Scientist: The target is mitochondrial succinate dehydrogenase assembly factor 1 from Cutaneotrichosporon: MARTGLQKEVIELYRQGVRNAMSKAPDQRQAFLIHLRYNFHHPPLTSRDFTAVEFQIRKFRRTLEMLSQPSTQRIGLSQDMRDWWANEVERAHARATITEMKKAKAASS

The starting minibinder is: NEFVESLMRIFENPDDFEAIFDKAGFSKEEQKKFLSALISQGEEFLEELEEMFEDDDDDSMTEDEKNFINEEKATIDRLREIRDSL

This is the structural model for those sequences.
């Protein structure tokens, strides 16, 4: 399915954000990636609510511009971002556990 | 919060996992659990990256983006090797 102009803009910003994180020292890469993904998902920038998406794209772009300044080589993660990422790790773990339980059940039947 | 920092450091540098997990006092079973979670999260991140970087109209993945995805895959593979060795 073809992407809308807003979706293409969101994708371009996400790619720029990843490129920015790649330019940082290895010990800072995860912090920048978590920051990027948090802002991408809060609220989701791929939503079909175009008015909300346009507002969040402007906010996201300004944040990325600040983080891309050459003087910005390190960031701190807010508690909300840390909590979000910890929850994502726990959810990924829970899903993997469920998948393993399904495999074990199928094998023993 | 130190737990989150530990997970971030391990994903950044998988070869440091022993120093980080031993300092934190995690058992081998706990270490396997956390490595499995990091692997699963890494795999979900890879899916997101591939969705965002691929299947665009005329915007194919750049060489830098391909290299990044391959680095993330290598990190995940290293985490698997470490977990399997515990």
């Amino acid at each position: 399915m073809a992407r809308t102009g807003l979706q293409k803009e969101v994708i371009e910003l996400y790619r720029q954000g990843v490129r920015n994180a790649m330019s940082k020292a290895p010990d800072q890469r995860q912090a920048f990636l978590i920051h990027l993904r948090y802002n991408f998902h809060h609220p989701p920038l791929t939503s079909r609510d175009f008015t909300a998406v346009e507002f969040q794209i402007r906010k996201f772009r300004r944040t990325l511009e600040m983080l891309s300044q050459p003087s910005t080589q390190r960031i701190g993660l807010s508690q909300d971002m840390r909590d979000w990422w910890a929850n994502e790790v726990e959810r990924a773990h829970a899903r993997a556990t469920i998948t393993e339980m399904k495999k074990a059940k199928a094998a023993s039947s | 919060n130190e737990f989150v920092e530990s997970l971030m450091r391990i994903f950044e540098n998988p070869d440091d996992f022993e120093a980080i997990f031993d300092k934190a006092g995690f058992s081998k079973e706990e270490q396997k659990k956390f490595l499995s979670a990091l692997i699963s999260q890494g795999e979900e991140f890879l899916e997101e990256l591939e969705e965002m970087f691929e299947d665009d109209d005329d915007d194919s993945m750049t060489e830098d983006e391909k290299n990044f995805i391959n680095e993330e895959k290598a990190t995940i593979d290293r985490l698997r090797e470490i977990r399997d060795s515990l």

What does the site look like?

Colleague: It is mostly helical. The target offers nonpolar surface around Tyr14, Val18, Leu33, Trp85 and Val89, interspersed with arginines, and the binder's first, third and fourth helices lie against it. All structures and binding effects here are computed from models, not measured. Each mutant is compared with the parent, the best binder so far.

Scientist: What would you expect from Met52Val?

Colleague: Weaker binding, likely. Methionine in the third helix touches target Ile11, Tyr14 and Phe40. The shorter valine trades Phe40 for Arg15, and binder Glu51 loses a backbone hydrogen bond to target Arg3. Reach may matter in this setting.

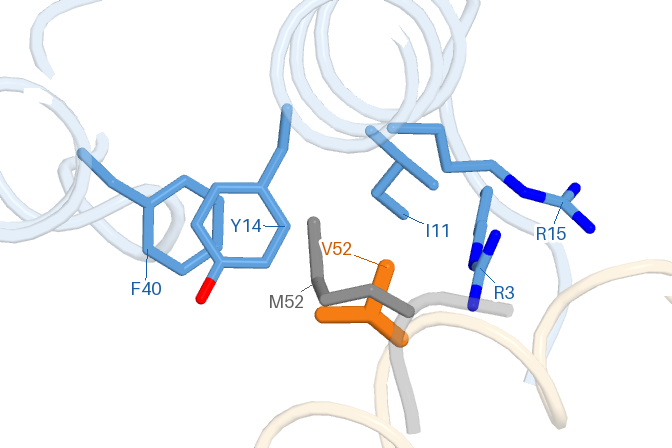
Met52Val by target Ile11, Tyr14 and Phe40, with the old side chain gray, the new one orange and target residues blue. In every panel, a dashed line is a polar contact in that particular model; some don't hold up in repeat predictions, and the text doesn't count them.

Scientist: Is Thr62Tyr favourable?

Colleague: It is predicted to be neutral. This loop threonine grazes target Arg15, whereas tyrosine rests on Arg19. Binder Asp64 gains contact with target Met22, but binder Ser60 loses its backbone hydrogen bond to Arg15, so the changes may cancel.

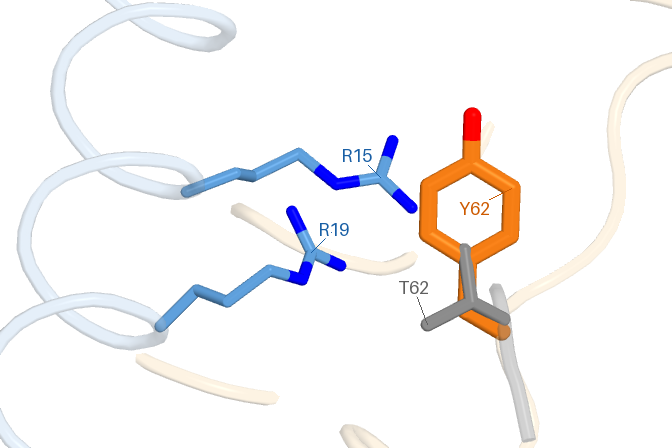
Thr62Tyr with target Arg15 and Arg19.

Scientist: Verdict on Glu48Gln?

Colleague: Very detrimental, in the prediction. This third-helix glutamate hydrogen-bonds to target Tyr14 and His41 and forms a salt bridge with Arg37. The mutant cannot be placed reliably. Glutamine is similar in size but neutral, which suggests the charge matters.

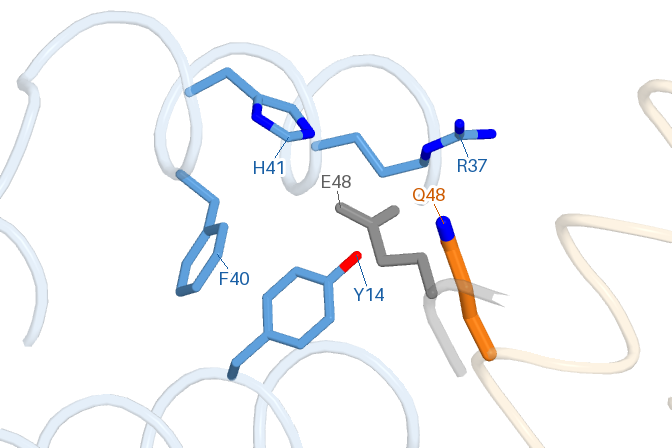
Glu48Gln amid target Tyr14, Arg37, Phe40 and His41.

Scientist: What should happen with Lys33Asp, Leu49Phe and Asp55Glu together?

Colleague: Expect much weaker binding. Phe49 leans on target Tyr14 and Val18, which leucine only brushed, but binder Glu48 and Phe53 lose their respective packing there. Asp33 largely gives up lysine's contact with target His93, and Glu55 has no lasting partner. Crowding by the ring is plausible, though no mutation is isolated.

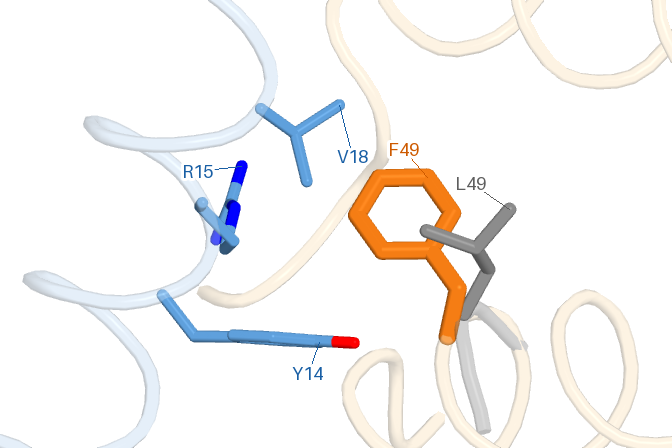
Leu49Phe with target Tyr14, Arg15 and Val18.

Scientist: Does Phe45Asn help?

Colleague: No, it is predicted to be highly unfavourable. The third-helix ring lies against target Leu33 and Arg37, and with asparagine no dependable binding arrangement emerges. A small polar group probably cannot cover that patch.

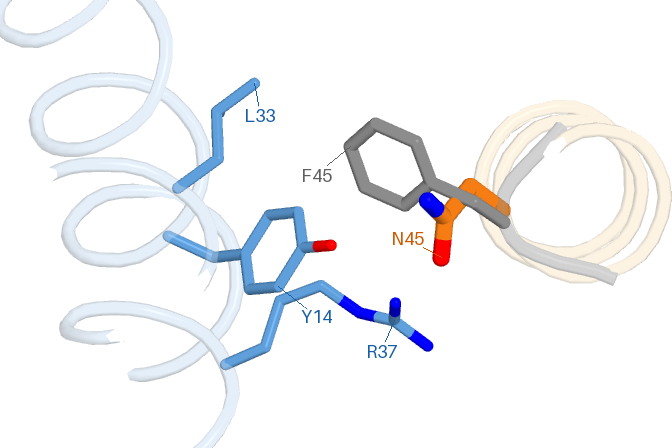
Phe45Asn overlaid on the parent's pose, with target Tyr14, Leu33 and Arg37.

Scientist: Your verdict on Asp64Tyr?

Colleague: Neutral, as modelled. In the fourth helix, aspartate skims target Met22 and tyrosine skims Arg19, so neither seems to contribute much.

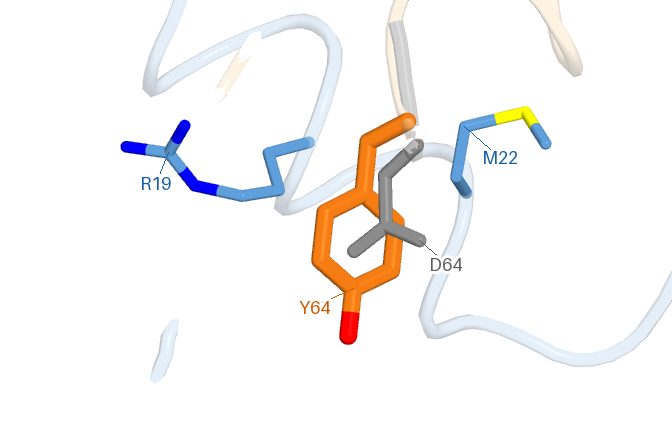
Asp64Tyr near target Arg19 and Met22.

Scientist: What would Asp59Glu do?

Colleague: Expect roughly unchanged binding. The longer loop side chain turns a faint contact with target Arg15 into a salt bridge. It also approaches the target's Glu12, where repulsion may offset the gain.

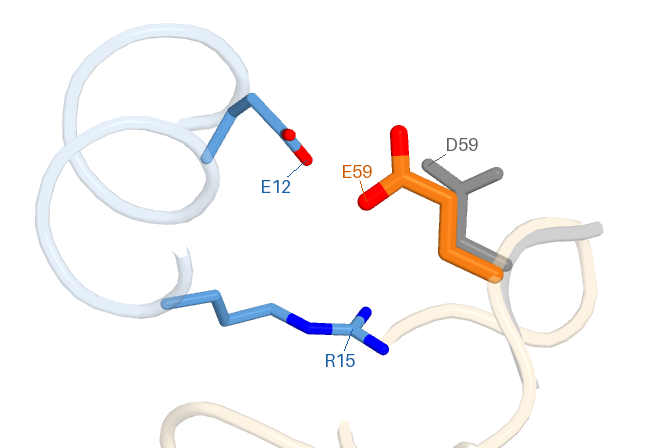
Asp59Glu with target Glu12 and Arg15.

Scientist: Is Gln41Tyr a favourable change?

Colleague: Yes, the prediction favours it. Glutamine in the third helix touches only target Val89. Tyrosine packs against Arg37, Trp85, Glu88 and Val89, and hydrogen-bonds to Arg37 and Trp85. A broad ring with a polar tip seems to suit this mixed surface. This mutant becomes the parent.

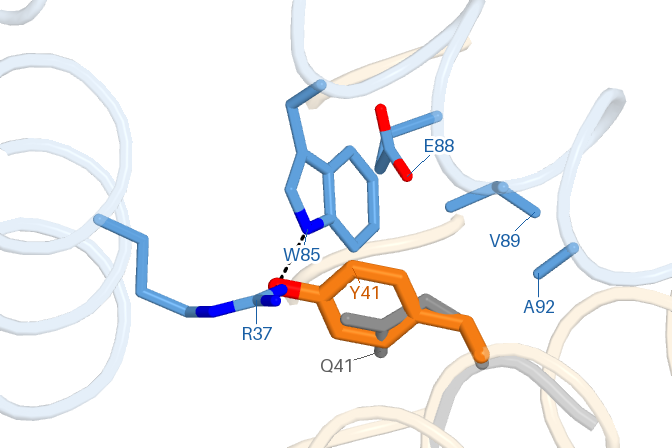
Gln41Tyr among target Arg37, Trp85, Glu88 and Val89.

Scientist: Verdict on Glu5Asp, Met8Ile and Asp64Glu combined?

Colleague: Beneficial, by prediction. In the first helix, Asp5 keeps the salt bridge to target Arg82. Ile8 retains target Ile34 and Trp85 but drops methionine's contacts with Gln30, Ala31 and Leu77. Glu64 only grazes target Arg19 and Met22. The contacts don't explain the gain or single out a mutation. All three join Tyr41 in the parent.

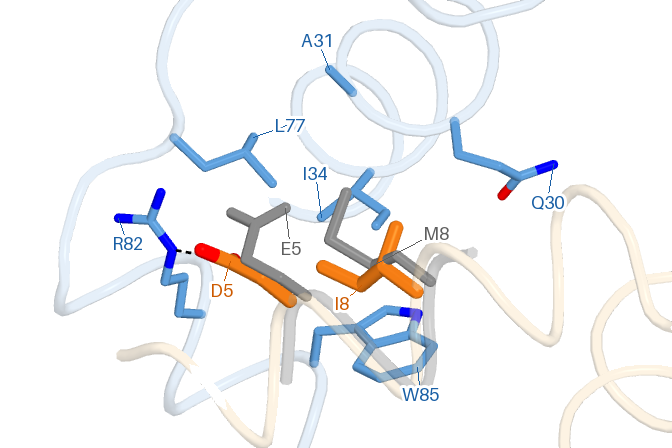
Met8Ile and Glu5Asp with target Gln30, Ile34, Arg82 and Trp85.

Scientist: What do you expect from Phe11Leu, Met52Val and Asp55Leu?

Colleague: Probably little change in binding. Leu11 keeps the contact with target Gln30, while Val52 holds only Tyr14. Leu55 exchanges the parent's salt bridge to target Arg3 for a backbone hydrogen bond and packing against Arg3 and Ile11. Binder Glu48 also picks up target Phe40, and binder Asp56 pairs with Arg15. These gains may make up for valine's shorter reach.

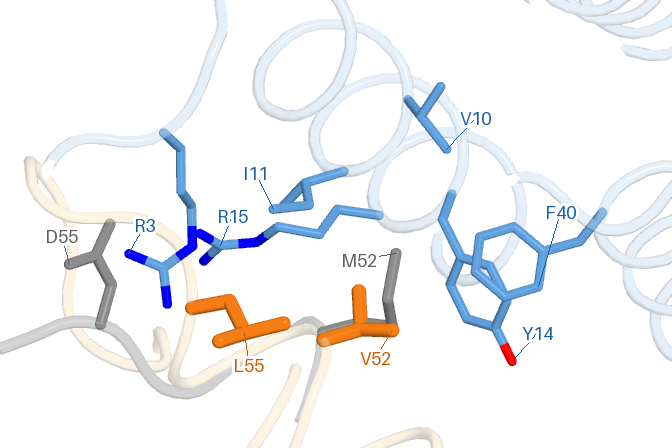
Met52Val and Asp55Leu with target Arg3, Ile11, Tyr14 and Phe40.

Scientist: Is Asp55Leu favourable alone?

Colleague: Neither favourable nor harmful, in the model. The salt bridge to target Arg3 goes, and this time leucine finds no stable contact. That loop pairing appears dispensable.

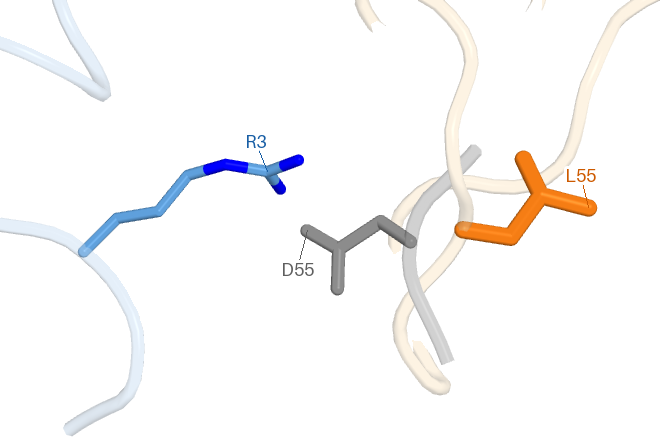
Asp55Leu with target Arg3.

Scientist: And the verdict on Phe11Leu, Glu12Asn and Phe45Leu?

Colleague: Predicted neutral. Leu11 again meets target Gln30. Asn12 loses target Pro26, but keeps the hydrogen bond to Asp27's backbone and adds one to Gln30's. Leu45 holds target Arg37 while releasing Leu33. Given the asparagine result, position 45 may need nonpolar bulk more than a ring, although the accompanying mutations could mask a cost.

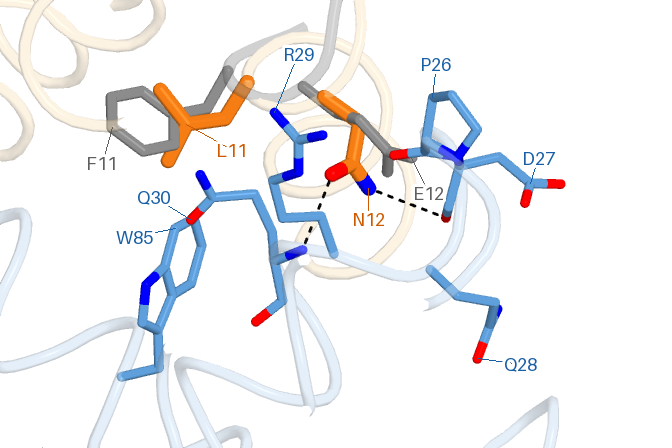
Glu12Asn and Phe11Leu with target Pro26, Asp27 and Gln30.

Scientist: What would you expect of Glu48Asp, Asp55Pro and Glu65Asn?

Colleague: Far weaker binding, most likely, and the complex cannot be modelled with confidence. Aspartate shortens the side chain serving target Tyr14, Arg37 and His41. Proline constrains the loop and removes the charge facing Arg3, while Asn65 cannot form the fourth helix's salt bridges to Arg15 and Arg19. Position 48 is a suspect after Glu48Gln, but any of them could contribute.

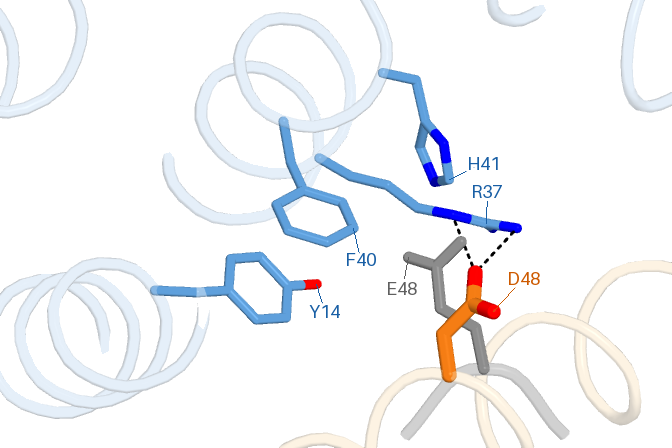
Glu48Asp with target Tyr14, Arg37, Phe40 and His41.

Scientist: Is Glu54Thr an improvement?

Colleague: It is computed to be neutral. This loop residue hydrogen-bonds to target Arg3 through its backbone, which threonine does equally well.

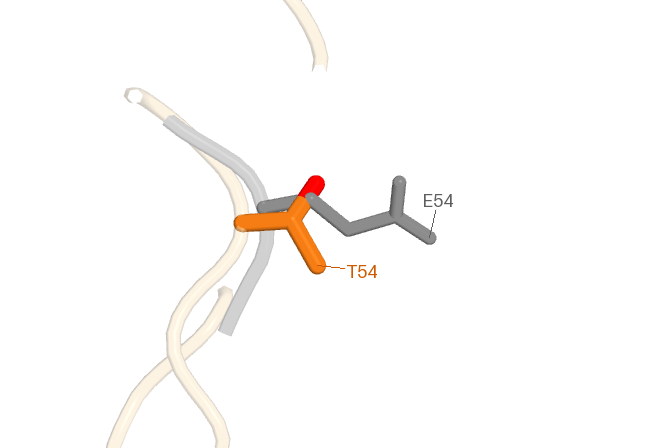
Glu54Thr, with no target residue near enough to draw.

Scientist: Verdict on Leu7Tyr?

Colleague: Detrimental, according to the model. Leucine in the first helix sits on target Trp85. Tyrosine keeps that contact and adds Val89, while binder Ile8 gains target Gln30. The extra contacts don't account for the loss; perhaps the larger, more polar group fits awkwardly.

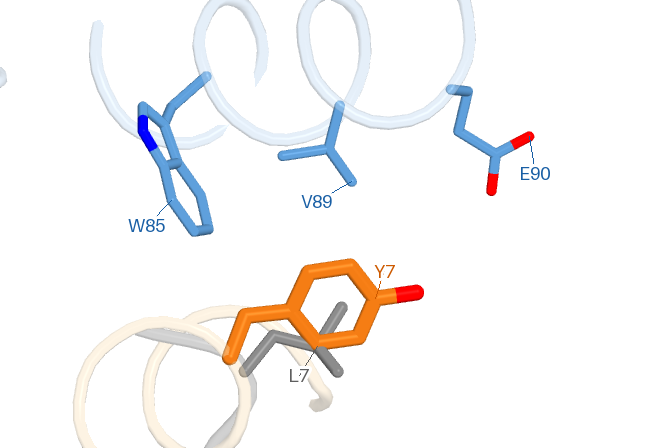
Leu7Tyr with target Trp85, Val89 and Glu90.

Scientist: What should Glu47Ala do?

Colleague: Expect about the same binding. Although next to Glu48 in the third helix, neither residue makes consistent contact with the target.

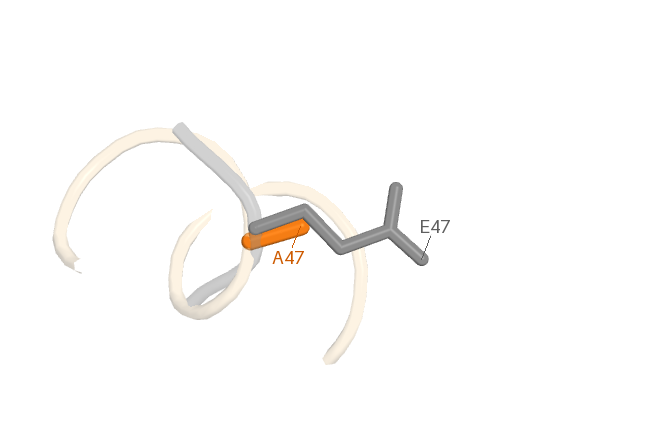
Glu47Ala, with no target residue within drawing range.

Scientist: Is Asp59Ala favourable?

Colleague: Neutral again, in the prediction. Alanine gives up only a glancing contact with target Arg15. Together with Asp59Glu, this suggests a tolerant position.

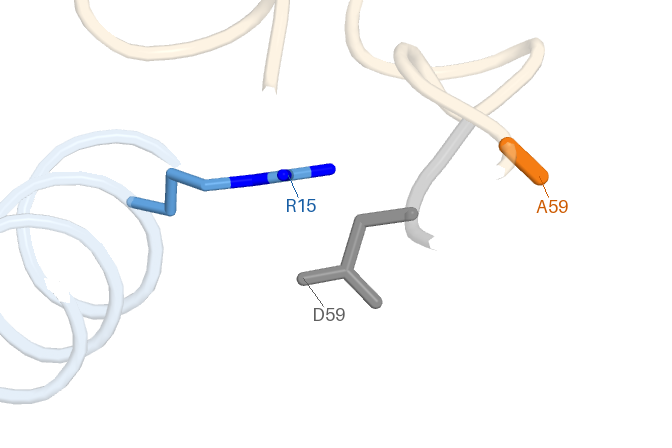
Asp59Ala with target Arg15.

Scientist: Which design comes out best overall?

Colleague: The one carrying Glu5Asp, Met8Ile, Gln41Tyr and Asp64Glu. It has a confidently modelled interface and is predicted to bind far better than the starting binder: NEFVDSLIRIFENPDDFEAIFDKAGFSKEEQKKFLSALISYGEEFLEELEEMFEDDDDDSMTEEEKNFINEEKATIDRLREIRDSL

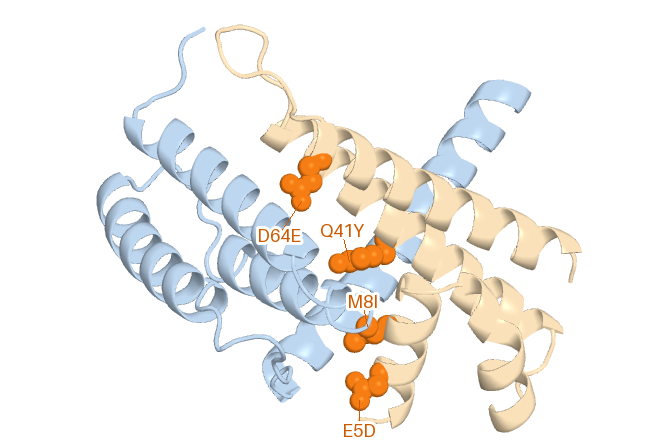
The final complex, with the target pale blue, the binder pale orange and side chains that differ from the start as orange spheres.

Scientist: So what does this target want from a binder?

Colleague: The predictions favour a third helix gathered around target Arg37: tyrosine at 41 reaching across to Trp85, a sizeable nonpolar residue at 45, and glutamate at 48 engaging Tyr14 and His41 as well. Methionine is the safer choice at 52, beside target Ile11 and Phe40. In the first helix, the best design sets Leu7 and Ile8 against target Trp85, with an acid at 5 facing Arg82. It also keeps Glu65 paired with target Arg15 and Arg19, though that contribution is not isolated.

Binder positions 47, 54, 59 and 62 tolerate the substitutions tried. The predictions argue against neutralising Glu48, putting a small polar residue at 45, tyrosine at 7 or valine alone at 52, and they suggest caution over shortening 48 or enlarging 49. Added contacts do not by themselves mean stronger predicted binding.